The target was a polyketide cyclase from Actinomycetes, or possibly one domain of it. The site lay where short helical stretches and loops meet neighbouring strands.

Target sequence: MAPLVSTIAIARPPAEVFAYATDPSRFPEWQHDVVKVRLLDDARFSTTRRIRGAERTMSQEITQNQPPRSWAARGIDGPIRPNATITVEPIEDGTRSRVTFTLDFEGHGLGVALVPLVRRQAGSEAPTSYQNLKRLLEGGR

Starting binder, a nanobody (VHH): QLQLVESGGGLVQAGGSMRLSCAASRNIDFNPVGWHRQAPGKQRELVAKIFISLTDYADSVKGRFTISRDNTKNTVYLQMNSLKVEDTAVYYCAAYIVSEKRRYWGQGTQVTVSS

Predicted structure:
């Protein structure tokens, strides 16, 4: 199954966009379902998301970090594990950015059966989060 | 290859303060950095860690120690206040380089807290 792909333009230079979008401590500011982030060891962190009124915590590992252009992380525990990428390309001579998000899911154990539902929910909710990111960076403090 | 050099250790009276520095040989802004310590006869333990703007601390040092970074100098700091004798240890800086999937360690700096 192909990853979910979204592309947006943000009126800020790539270095600024990348630094904000890939900072896990900022995820609650633009990803509405993220309520908490904790640093684990090395390049690992956990996110707690509120999904249908329940909190779910998942550990993730950053697998690629090439500022200001590319970042990737994967879930490392739980029955449904995301694979996410962020790619930032300069446009308009580097005064603006084109940001491409990809998101895919791997099912483990009983979670395999739930992947289609999780993918559908992510596909409906993720664009709102990306627009929040754009709004914060373009009009933010 | 990354080199990490700790400095700022030494002898200090209980209740005092000390700041440790970890200077990196190249930019580590987007890489996790931690301070660990090892007291005689004990296992090395994580004290504080920083990743971009996210920080975390061992319970034994919360409220007394602060980790910070100055990216213009490729340096991570550990400010240690209200020091106790049990804080006596060799303090090590460690950085995890994501692109290499490898952790680098400094050689350590001794902190001795006397009563």
């Amino acid at each position: 199954m192909a990853p979910l792909v979204s592309t947006i333009a943000i009126a800020r230079p790539p270095a600024e966009v990348f630094a904000y979008a890939t900072d896990p401590s900022r995820f609650p500011e633009w990803q509405h379902d993220v309520v908490k982030v904790r640093l684990l060891d090395d390049a690992r962190f956990s996110t707690t998301r509120r999904i249908r009124g329940a909190e779910r915590t998942m550990s993730q590992e950053i697998t690629q970090n090439q500022p200001p252009r590319s970042w990737a992380a994967r879930g490392i525990d739980g029955p449904i594990r995301p694979n996410a990428t962020i790619t930032v390309e300069p446009i308009e001579d580097g005064t603006r950015s084109r940001v491409t998000f990809t998101l895919d899911f791997e099912g483990h154990g009983l979670g395999v059966a739930l992947v289609p539902l999780v993918r559908r929910q992510a596909g409906s909710e993720a664009p709102t989060s990306y627009q929040n990111l754009k709004r914060l960076l373009e009009g933010g403090r | 290859q990354l080199q990490l050099v700790e400095s700022g250790g030494g002898l200090v009276q209980a209740g005092g303060s000390m700041r440790l520095s970890c200077a990196a040989s190249r930019n580590i802004d987007f890489n996790p950095v931690g301070w660990h310590r090892q007291a005689p006869g004990k296992q090395r333990e994580l004290v504080a860690k920083i990743f971009i703007s996210l920080t975390d601390y061992a319970d034994s040092v919360k409220g007394r120690f602060t980790i910070s970074r100055d990216n213009t100098k490729n340096t991570v700091y550990l400010q240690m206040n209200s020091l106790k004798v049990e804080d006596t240890a060799v303090y090590y800086c460690a950085a995890y380089i994501v692109s290499e999937k490898r952790r680098y360690w400094g050689q350590g700096t001794q902190v001795t807290v006397s009563s």

Numbering ran sequentially along each chain, with no antibody scheme. On the target, F18, A19 and T22 to S25 formed the mostly helical side of the site. Strands supplied R38 to D41 and I62 to N65, and loops added D42, A43 and P67. All structures and binding outcomes here were predictions from a modelled interface, not measurements. Each step made one or two swaps in the incumbent, the best design so far.

Step 1 made S53Y and L54W in the binder's CDR2. The start had no reliable placement on the target, so the old residues' contacts were unknown. Computed binding went down. The variant could not be placed either, which left the cost of the added aromatic bulk unexplained.

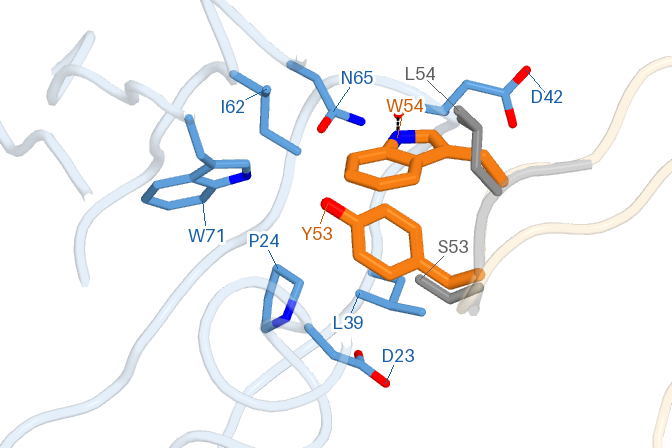
S53Y and L54W near target D23, P24 and L39, with the old binder overlaid on the new pose, old side chains gray, new ones orange and target residues blue. In every panel, a dashed line is a polar contact in that particular model; a bond that most other predictions lack is treated as absent in the text.

Step 2, Y96L, replaced a CDR3 tyrosine of unknown contacts with leucine. The swap was predicted to impair binding. It removed a ring and a hydroxyl, but no trustworthy structure showed whether either had mattered.

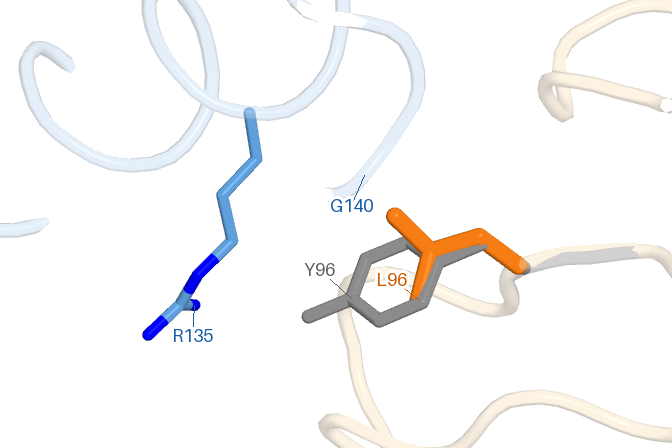
Y96L with target R135 and G140, the old binder overlaid on the new pose.

Step 3 combined F30I in CDR1 with Y96I, exchanging two aromatics without established partners for isoleucines. The result was a poorer predicted binder. Its position on the target remained uncertain, and the effects of the two swaps could not be separated.

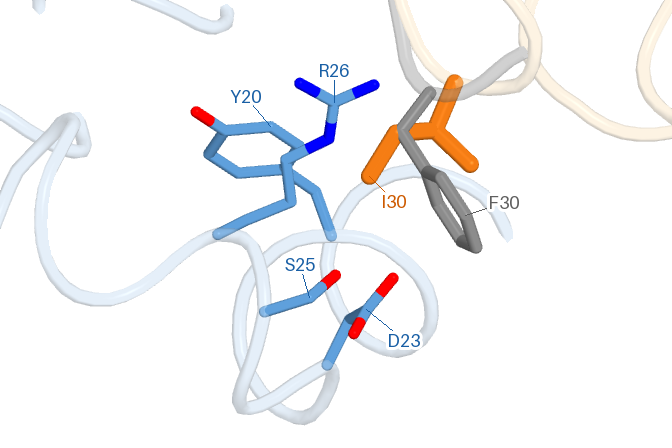
F30I with target Y20, D23, S25 and R26, the old binder overlaid on the new pose.

Step 4, Y96A, cut the same tyrosine back to a methyl group. This was predicted to be deleterious, again without dependable contacts. Taken with the leucine result, it suggested that aliphatic side chains substituted poorly for this tyrosine.

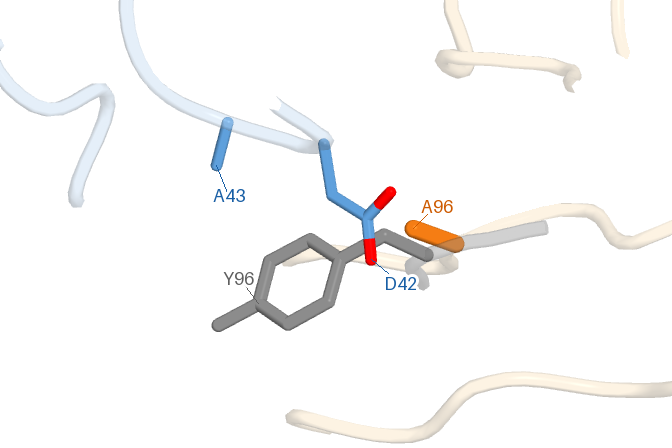
Y96A beside target D42 and A43.

Step 5, K49M, removed the charge from a CDR2 lysine whose partners were unresolved, while keeping a long, flexible chain. Computed binding fell, and the start remained the incumbent. The amine may have been useful, although the model was too uncertain to show how.

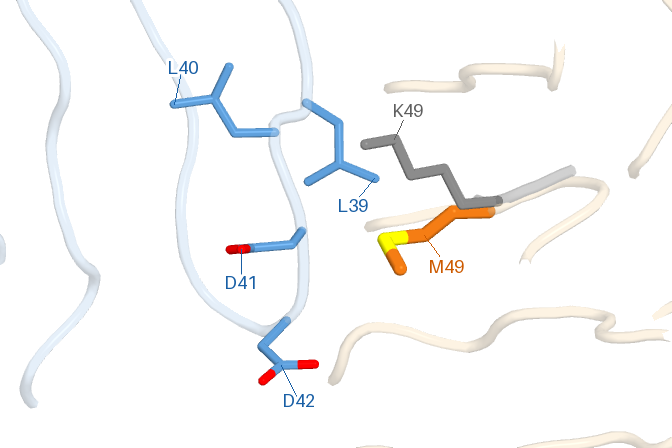
K49M beside target L39, L40, D41 and D42.

Step 6, I52Y, put tyrosine in place of a CDR2 isoleucine with no assignable contacts. Computed binding went up sharply, and the variant became the incumbent. The binder now had a well-defined pose, in which Y52 lay against target T22, D23 and P24 and hydrogen-bonded to T22, including its backbone, and to N65. Tyrosine's reach and polar tip probably suited this partly polar patch better than a short, branched hydrocarbon.

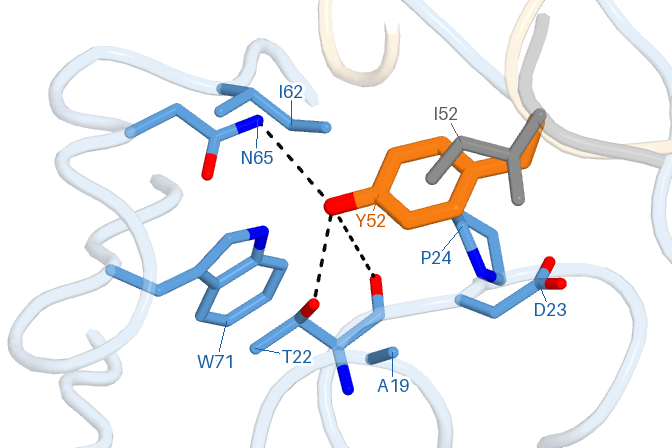
I52Y among target T22, D23, P24 and N65.

Step 7 paired L54Q with Y96W. In the incumbent, L54 touched target S25, V37 and L39, while Y96 rested on target D42 and A43. The pair was predicted to impair binding greatly. Q54 kept only L39, whereas W96 retained both partners and added a hydrogen bond to the D42 backbone. Despite some gains elsewhere, binder P32 lost target D42, and binder K49 lost target L39 and L40. The larger ring may have displaced its neighbours, or glutamine may have suited the nonpolar patch poorly.

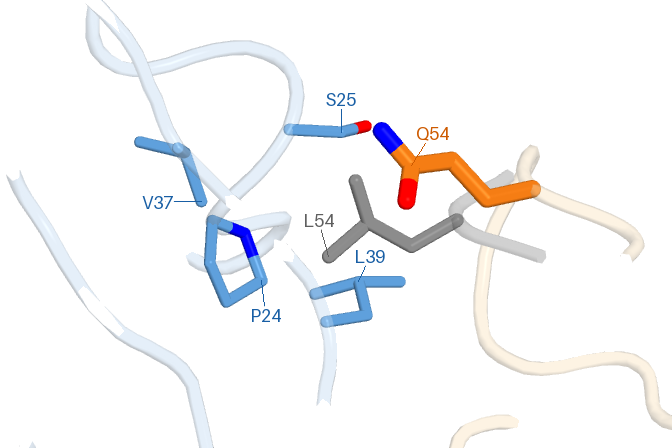
L54Q near target P24, S25, V37 and L39.

Step 8, R103F, replaced a CDR3 arginine that formed a salt bridge with target D42. The variant was expected to be a much weaker binder, and it no longer settled into a credible pose. Phenylalanine offers a carboxylate neither a positive charge nor a hydrogen-bond donor, which likely accounted for the loss.

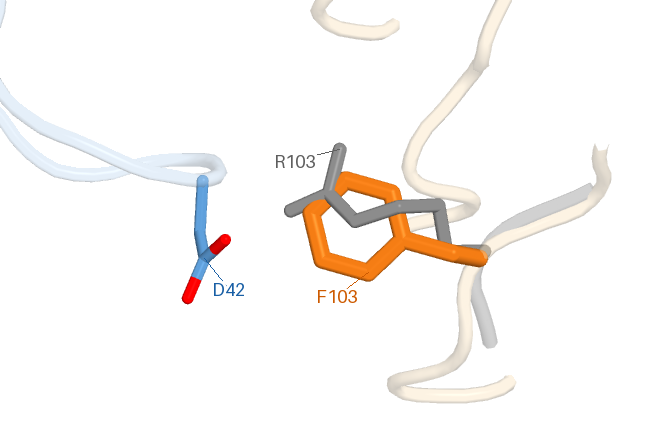
R103F beside target D42.

Step 9 made Y52L and L54S. Y52 had engaged target T22 to P24 and N65, and L54 had covered target S25, V37 and L39. Computed binding dropped steeply, and the new contacts could not be assigned. Leucine may have shared isoleucine's shortcomings at position 52, but the serine could also have contributed.

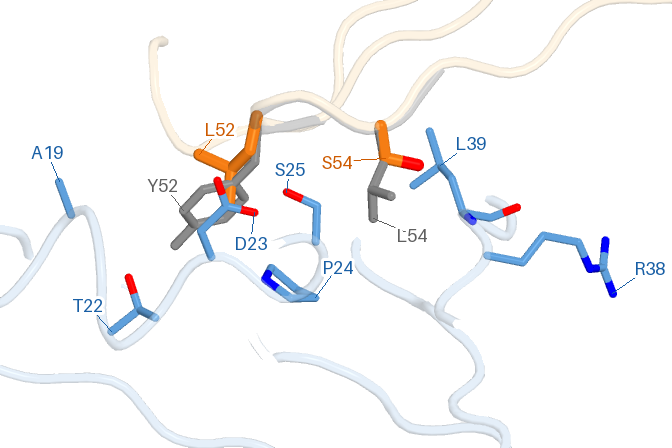
Y52L and L54S overlaid on the earlier pose, near target T22, D23, P24, S25 and L39.

Step 10 joined F51W to Y52V. F51 had sat against target L39, A43 and I62, while Y52 held the T22 to P24 stretch. This was a far poorer predicted binder, with no dependable placement. Tryptophan might have crowded the hydrophobic patch, valine might have lacked the necessary reach, or both.

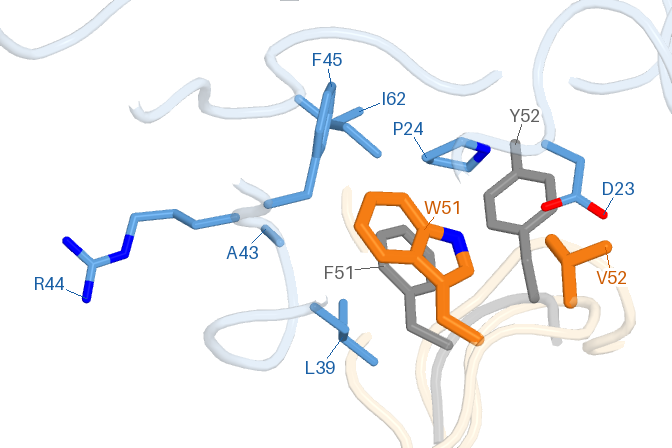
F51W and Y52V near target D23, P24, L39, A43 and I62.

Step 11, F51M, changed only the residue facing target L39, A43 and I62. It was predicted to improve binding and was carried forward alongside Y52. M51 kept those partners and also reached target F45, perhaps because a flexible chain fitted the patch better than a rigid ring. Nearby contacts shifted too. Binder Y52 traded its hydrogen bond to the target T22 backbone for one to W71, and binder F30 and S53 lost hydrogen bonds, while L54 and V98 gained packing.

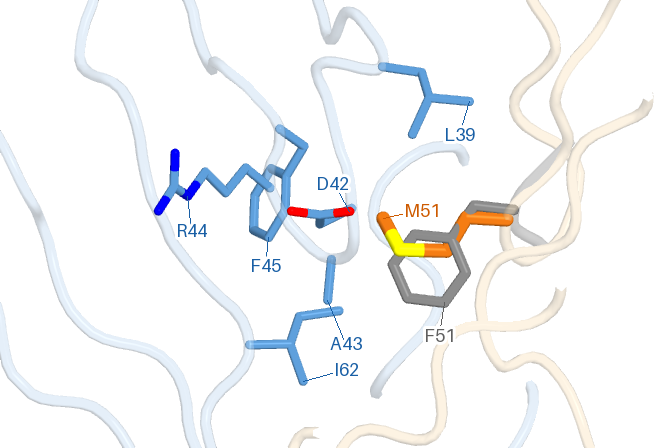
F51M among target L39, A43, F45 and I62.

Step 12 made Y52R and L54A. Y52 had been hydrogen-bonded to target T22, N65 and W71, and L54 had touched target P24, S25, V37 and L39. Together the swaps were predicted to be beneficial, and both entered the incumbent. R52 lay along target A19, D23 and P24, and A54 kept S25 and L39. Binder F30 regained a backbone hydrogen bond to target N65, binder K49 moved its hydrogen bond from the backbone of target L40 to that of D42, and M51 lost target F45. With tyrosine's hydrogen bonds gone, the contacts did not clearly explain the gain. Arginine's charge may have suited the acidic D23, though no salt bridge was modelled and neither swap was tested alone.

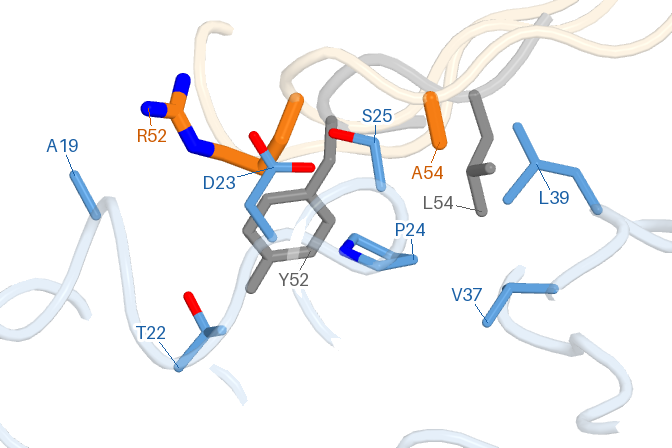
Y52R and L54A near target A19, D23, P24, S25 and L39.

Step 13 introduced Y96P and V98N in CDR3. Y96 had leaned on target D42 and A43, and V98 on the target strand from I62 to N65. Computed binding went far down, and the pose became uncertain. Proline could have distorted the loop while removing the aromatic contact, and asparagine could have packed less well than valine.

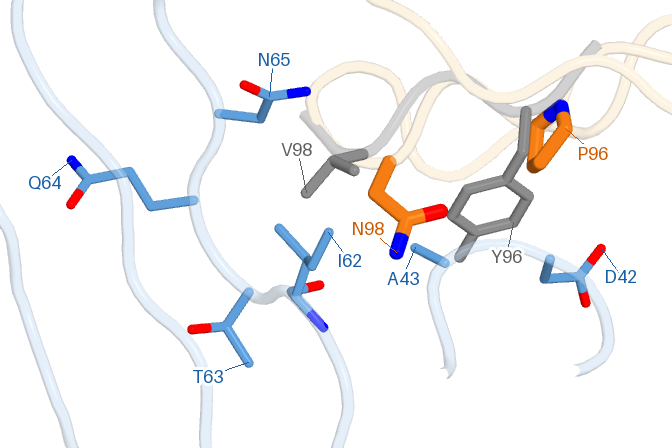
Y96P and V98N overlaid on the earlier pose, near target D42, A43 and I62 to N65.

Step 14, R52I, restored the starting residue where arginine had touched target A19, D23 and P24. The swap was predicted to be strongly deleterious and left no reliable interface. As a single change, it showed that M51 and A54 were not enough without a suitable residue at 52, plausibly a long one with a polar end.

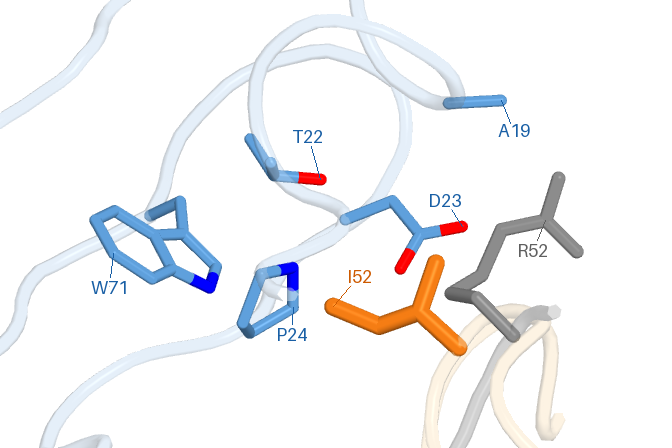
R52I near target A19, T22, D23 and P24.

Step 15, R103Y, replaced an arginine that by then formed salt bridges with target D41 and D42. The variant was expected to be a weaker binder. Y103 packed against D42 and hydrogen-bonded to its side chain and backbone, but these neutral contacts apparently fell short of charge pairing. The hydroxyl may explain why the penalty was milder than with phenylalanine, although the incumbents differed.

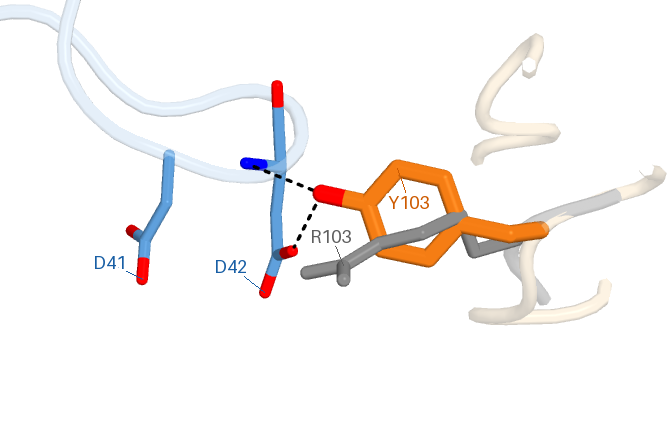
R103Y beside target D41 and D42.

Step 16 combined A54W with V98M. A54 had contacted target S25 and L39, and V98 target I62 to N65. The pair was predicted to impair binding severely, and no convincing pose emerged. Both swaps added bulk, so crowding at either position was a reasonable suspicion.

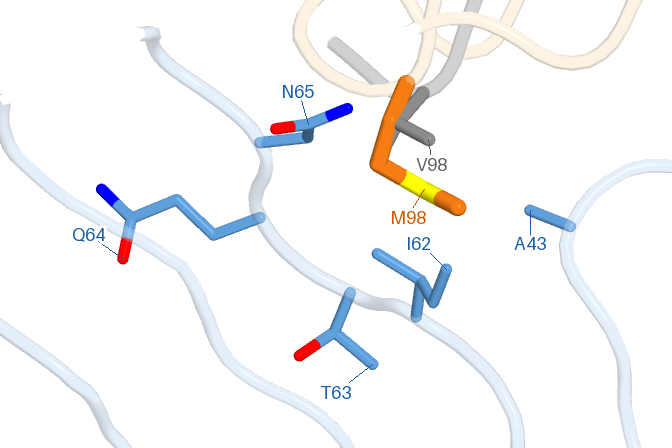
V98M near target A43, I62, T63, Q64 and N65.

The best design overall was the incumbent from step 12. It differed from the start by F51M, I52R and L54A, and was a far better predicted binder with a confidently modelled interface.

Final sequence: QLQLVESGGGLVQAGGSMRLSCAASRNIDFNPVGWHRQAPGKQRELVAKIMRSATDYADSVKGRFTISRDNTKNTVYLQMNSLKVEDTAVYYCAAYIVSEKRRYWGQGTQVTVSS

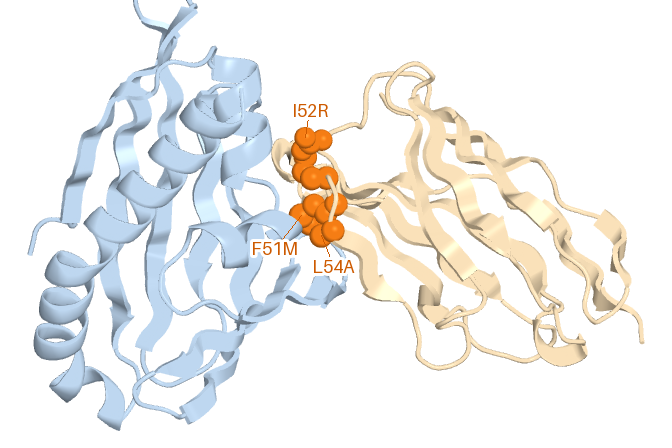
The final complex, with the target pale blue, the binder pale orange and side chains that differ from the start as orange spheres.

The predictions favored a binder whose CDR2 spanned the target's helical side and the hydrophobic patch beside it. Binder position 52 did best with a long, polar-ended side chain, arginine or tyrosine, against target D23 and P24. At 51, flexible methionine was preferred to phenylalanine against target L39 and I62. At 54, alanine sufficed in the company of R52.

Around target D41 and D42, the predictions favored positive charge, from binder R103 and probably K49, with Y96 resting on target D42 and A43. Binder V98 covered target I62 to N65 and binder F30 met target F18, A19 and P67, though neither was varied alone. Binder D56 added a salt bridge to target R38 that was never tested.

The clearest things to avoid were isoleucine at 52, uncharged aromatics at 103, leucine or alanine at 96, and methionine at 49. Leucine or valine at 52, tryptophan at 51, 54 or 96, and replacements for V98 also accompanied weaker predicted binding, but only in paired swaps.